# Side-chain preferences of a minibinder for a DUF1642 protein

A helical histidine, met by several binder side chains at once, was the most distinctive residue of the site studied on a DUF1642 domain-containing protein from Pseudomonadota. Substitutions in a 63-residue minibinder were tried against this target, each trial starting from the best design so far, called the parent sequence. Every structure and binding outcome described here came from computational prediction, and none was measured.

Target sequence: MMDKNKIVDQISFINDKKPTENIIFNFHTWVEIIKAIMVKYANKSEDEAESLMFSSPLVKNALDGYMAIVVRCHELEYHWAMELAYGEQYWQKGISSQEPDDYLMWDEKYRKDHNLAEESFVFSD

Starting binder sequence: RRRRGGRLMTEEEIDRYAEENPENDEAIAIIENVLLAQGDLEEARRRVDRLRRLVEQFRREAQ

Co-folded model of the target and the binder:
């Protein structure tokens, strides 16, 4: 079970191989956006979305280390939401992997309207 | 800063992930699914095969 006290923004992960580099992970924002996508685009209730989030290794292991963050930043929150909602390789099951035309505008507005961070991942130089 | 969207993992990122997580099946499954989602089918399969070979190599070295 995930300790919900750890679901916060502004968590810093330093690249041990290149310590001048770090990623700021806005974990709370990332979780809220993924849930919101499941509700808006994947026909999930808020309760269903929350259950899918917190039963998954995607969220449970998100804070394991720098490389856990690197892997998660390589896909849009939309991808993670569709994978949680429809399963692995969902694009082979008739669910498009292309985000909806309105997704980027909706994502930006949702973050602003709900006082979420503008970015889920912030990279140092 | 920069807006982040889906983008290919670099070979360096894949190699490092395999080196750091060779016995963590959940971690390997997560990256495999990312690799399957990226690129065309042939490239995705090649990268997954390469990852699996590296993971097996690092498991042997860790023992």

In the starting model, the binder's N-terminal loop and first helix met that histidine, H74, along with target M67, V70 and V71. Its second helix ran from target P57 past E75 and W80 to W91.

## The second helix, from target P57 to W91

The first trial, E26D/I31A, gave a much lower predicted affinity. In the parent sequence, binder E26 lay against target P57 and hydrogen-bonded to N61, while binder I31 only grazed target V71. With both side chains shortened, the binder could not be placed reliably, and neither substitution could be blamed alone.

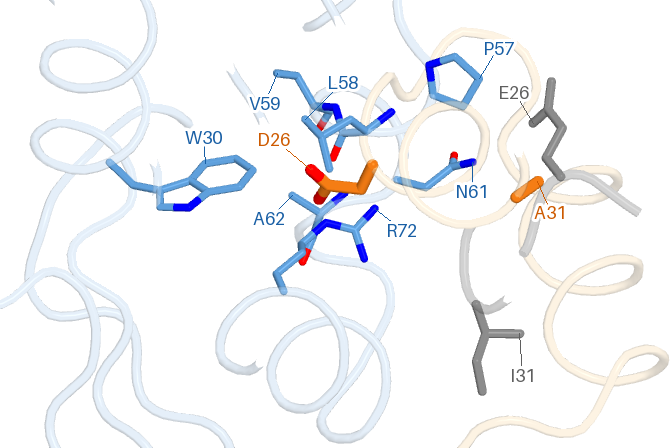
E26D/I31A laid onto the parent's pose near target P57, L58 and N61, with old side chains in gray, new ones in orange and target residues in blue. In every panel, a dashed line is a polar contact in that particular model; only those that persist from model to model count as bonds in the text.

With E26D alone, predicted affinity fell, though less steeply. Aspartate keeps the charge of glutamate but is one methylene shorter, so it may have fallen short of target N61. There was no dependable pose to confirm this.

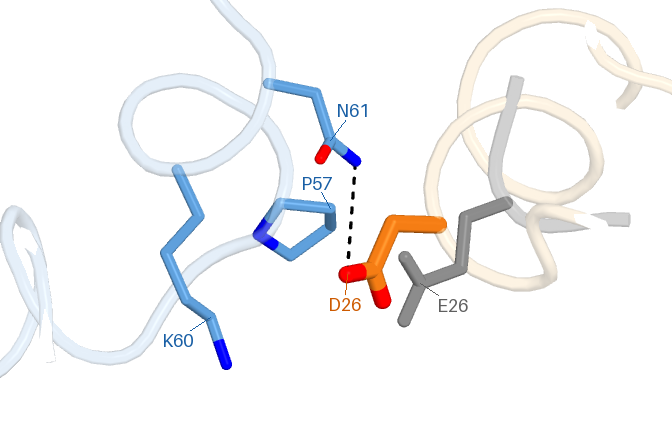
E26D beside target P57, K60 and N61.

N33R was predicted to be strongly deleterious. Binder N33 had rested against target E88 and hydrogen-bonded to it, whereas the variant had no well-defined binding mode. Arginine might seem suited to an acidic neighbour, but its length was perhaps too much for this position.

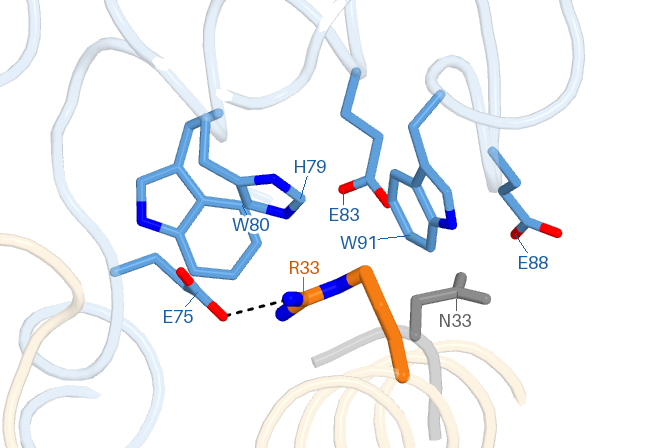
N33R among target H79, E83 and E88.

I30V also lowered predicted affinity sharply. Binder I30 had made a nonpolar contact with target P57, and the valine variant yielded no trustworthy complex. Such a loss from a single carbon suggested that close hydrophobic packing mattered here.

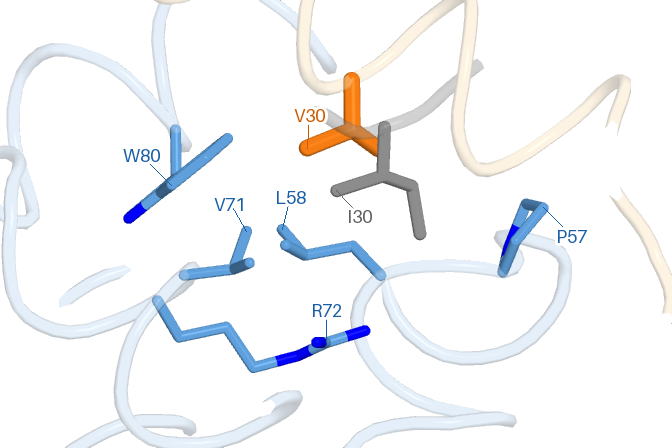
I30V with target P57, L58, V71 and W80.

With A37S, predicted affinity rose greatly. Serine kept the contact that alanine had made with target W91 and added a hydrogen bond to target E75. Binder Q38 gave up its own bond to E75, and binder R7 lost a backbone-to-backbone bond with target H74. The small hydroxyl probably satisfied the carboxylate without crowding the tryptophan. This variant became the parent sequence.

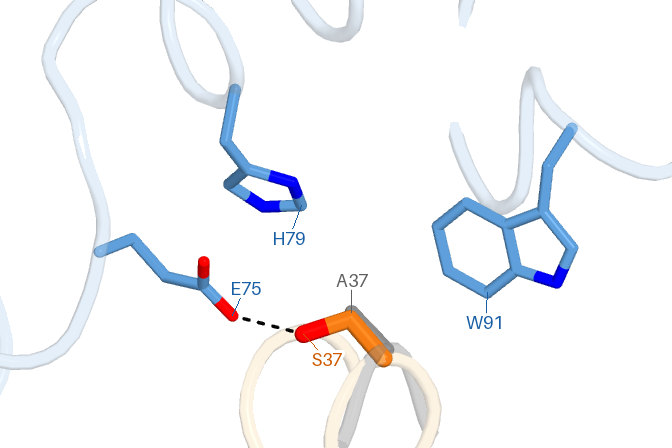
A37S beside target E75, H79 and W91.

## The N-terminal loop and the middle of the second helix

Predicted affinity was much lower for R1P/N33Y. In the parent, binder R1 only brushed target E118 and E119, while binder N33 hydrogen-bonded to target E83 and E88. The variant's placement was uncertain. A bulky ring at position 33 seemed the likelier cause, given the result with arginine, but the proline was not tested separately.

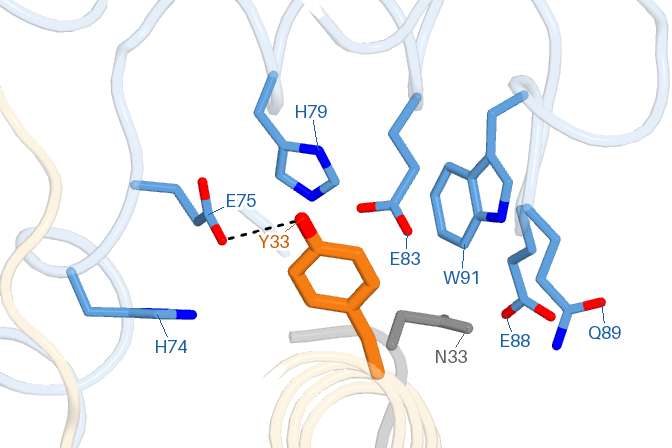
N33Y among target H79, E83, E88 and W91.

G5R was predicted to be deleterious. The binder's glycine had skimmed target residues C73 to L76. Arginine lay against C73, E75 and L76 and formed salt bridges with target E77 and E119, but also approached target R111. Repulsion from that like charge, or the loss of glycine's flexibility, may have outweighed the new contacts.

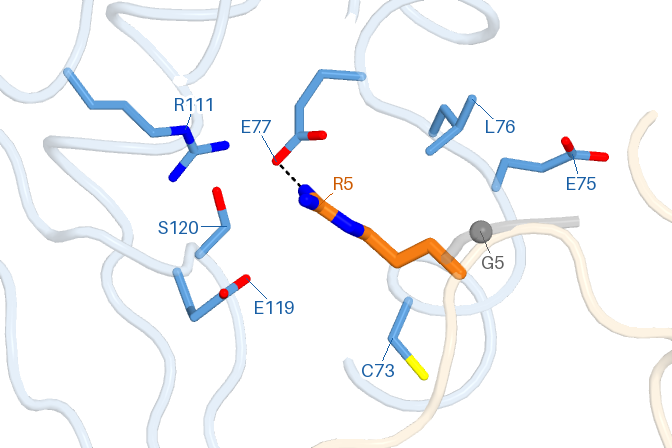
G5R with target C73, L76, E77, R111 and E119.

R4P left predicted affinity essentially unchanged and was not kept. Binder R4 had no persistent partner, and proline made only a glancing contact with target C73, consistent with a position that contributed little. Elsewhere, binder N33 lost its hydrogen bond to target E83.

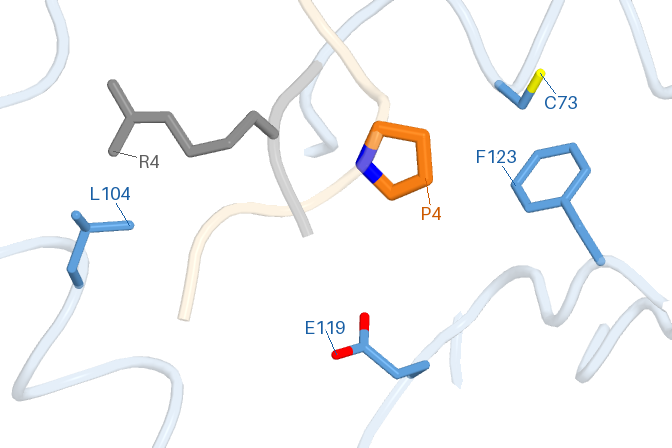
R4P near target C73, E119 and F123.

## Around target H79, E83 and W91

Predicted affinity fell steeply with L36T/S37R. Binder L36 had contacted target Q89 and W91, and threonine retained only Q89. Binder R37 lay against target E75, H79 and W91, replacing the serine's hydrogen bond to E75 with a salt bridge. Lost leucine packing, crowding by arginine, or both could have been responsible.

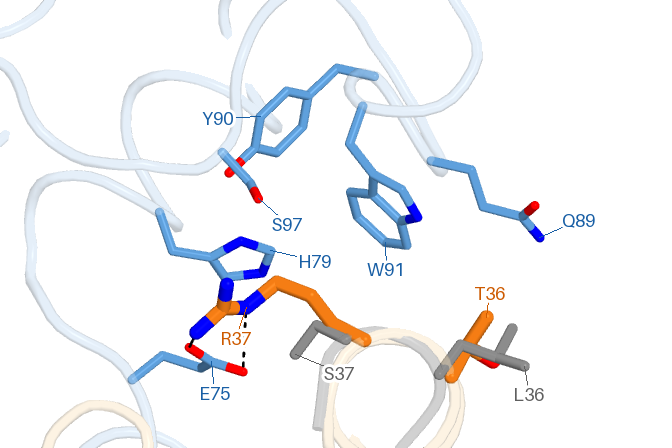
L36T/S37R beside target E75, H79, Q89 and W91.

E26D/N33D was predicted to be beneficial. Binder D26 stayed against target P57 without the hydrogen bond to N61. Binder D33 exchanged the asparagine's bonds to target E83 and E88 for one to H79, while sitting against the like-charged E83. Binder I30 also lost contact with target P57 and W80. Because E26D had been deleterious in the starting design, the aspartate–histidine pairing was the more plausible source of the gain, although N33D was never tried alone. Both substitutions joined A37S in the parent sequence.

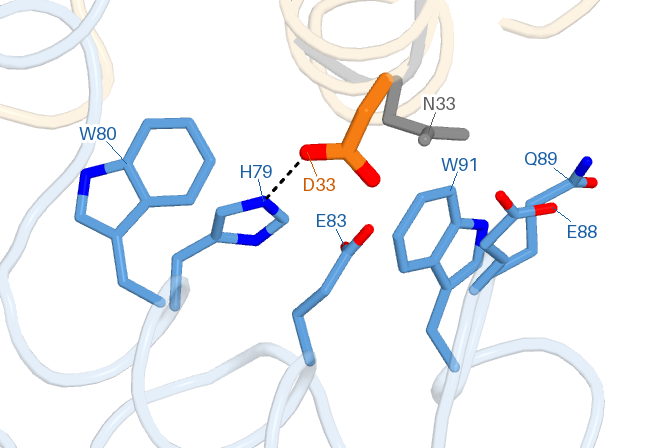
N33D among target H79, W80, E83 and E88.

## The loop beside target H74

M9V lowered predicted affinity. Binder M9 had spanned target V71 and H74, whereas valine reached only H74. The long, flexible methionine apparently covered this surface better, and a restored contact between binder I30 and target P57 did not compensate.

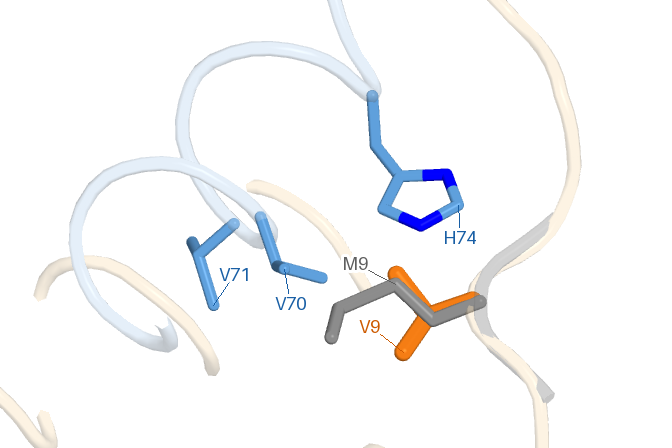
M9V with target V70, V71 and H74.

R4L was predicted to be neutral. Leucine settled against target C73, H74 and F123, which arginine had only lightly touched in this parent. Binder R3 gained a salt bridge with target E119, and binder I30 again met target P57. The added contacts brought no evident advantage, and the parent sequence was retained.

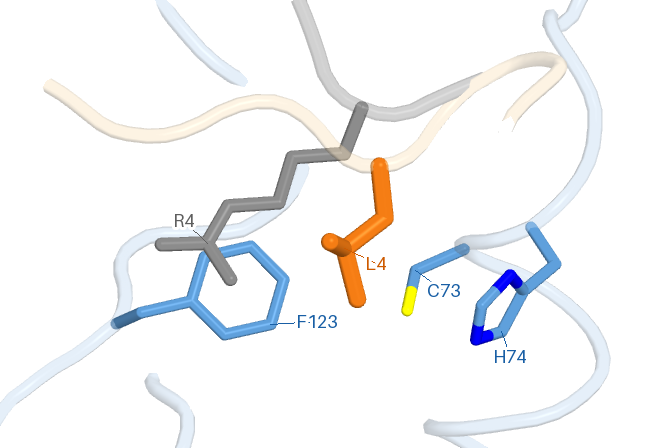
R4L beside target C73, H74 and F123.

For L8W, predicted affinity was lower. Both leucine and tryptophan made only marginal contact with target H74, so the local contacts did not explain the result. Binder I31 lost its contact with target V71, which may indicate an indirect shift in the interface.

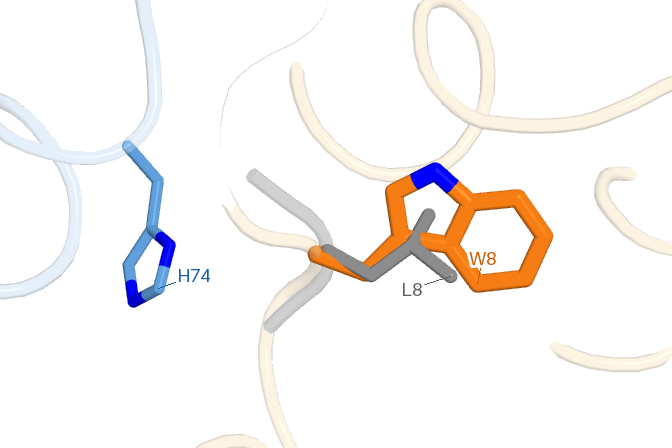
L8W near target H74.

## The helical faces, from target K17 to W91

I31M/D33Y was predicted to be highly deleterious. Binder I31 had rested on target V71 and binder D33 had hydrogen-bonded to target H79, but the variant gave no credible arrangement. This again suggested that position 33 disfavored large side chains, although the methionine may have contributed.

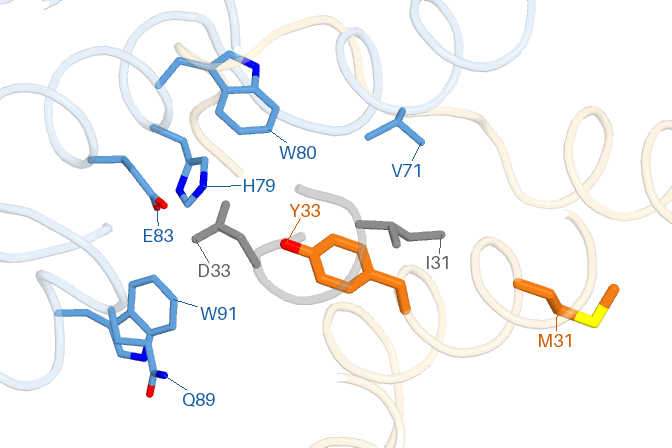
I31M/D33Y laid onto the parent's pose near target V71, H79, W80 and E83.

With R16M/S37K, predicted affinity fell. In the binder's first helix, M16 preserved the arginine's contacts with target K17 and M67 but lost its hydrogen bond to N15. Binder K37, like arginine before it, traded the serine's hydrogen bond for a salt bridge with target E75 and lay against H79 and W91, while binder L36 lost contact with W91. New salt bridges from binder E12 and E19 to target K18 and K17, and a contact between binder E20 and target M67, did not make up the difference. Lysine may have displaced the leucine, but the two substitutions were not separated.

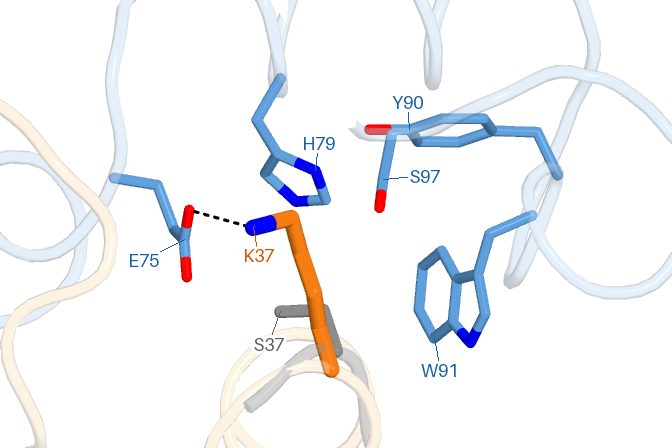
S37K beside target E75, H79 and W91.

L36I gave a far lower predicted affinity. Isoleucine touched target Q89 and W91 as leucine had, so these contacts did not account for the loss. Binder I31 left target V71 while binder I30 regained target P57, hinting that branching close to the backbone had shifted the helix.

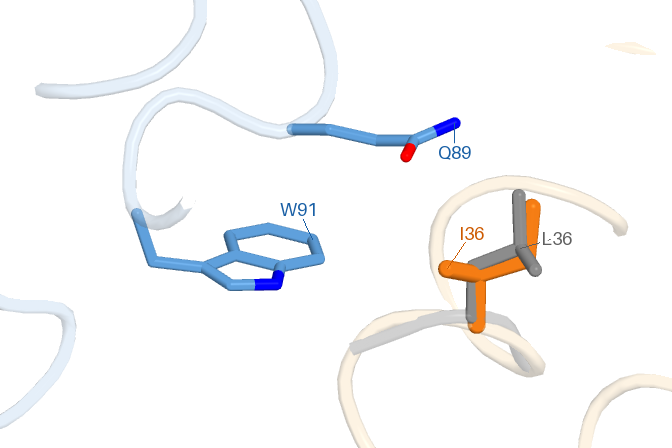
L36I with target Q89 and W91.

## The interface as a whole

The best design carried E26D/N33D/A37S. Its interface was modelled with confidence, and its predicted affinity was much higher than that of the starting design.

Final binder sequence: RRRRGGRLMTEEEIDRYAEENPENDDAIAIIEDVLLSQGDLEEARRRVDRLRRLVEQFRREAQ

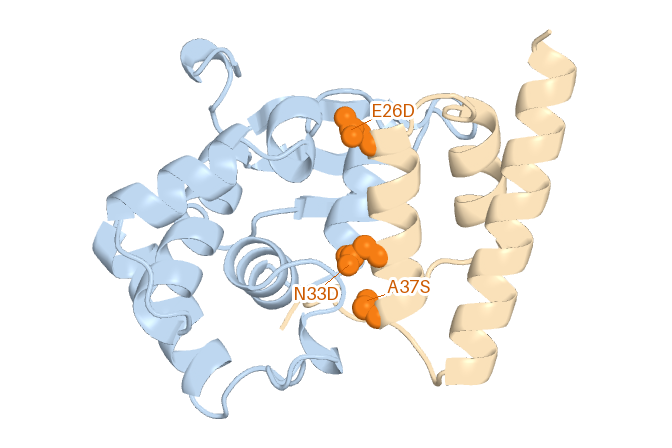
The whole final complex, with the target in pale blue, the binder in pale orange and the side chains of E26D/N33D/A37S as orange spheres.

The predictions favored compact polar residues where the binder's second helix met target E75 and H79. The clearest case was serine at binder position 37, hydrogen-bonded to E75 beside target W91. Aspartate at 33, bonded to H79, was favored together with aspartate at 26. Hydrophobic shape also mattered: leucine at 36, against target Q89 and W91, was strongly preferred to isoleucine, and isoleucine at 30 to valine.

Binder I30, I31 and V34 gathered around target V71, joined by Y17 and by M9, whose long side chain also reached target H74. Binder R7, E13 and Q38 hydrogen-bonded to that histidine, although these three, like Y17 and V34, were never varied.

The predictions disfavored large side chains at binder position 33, arginine at 5, tryptophan at 8 and valine at 9. Long basic residues at 37 also fared poorly, though they were tested only in pairs, while position 4 tolerated both replacements. Overall, predicted affinity appeared to depend more on a close fit of size and shape than on additional salt bridges.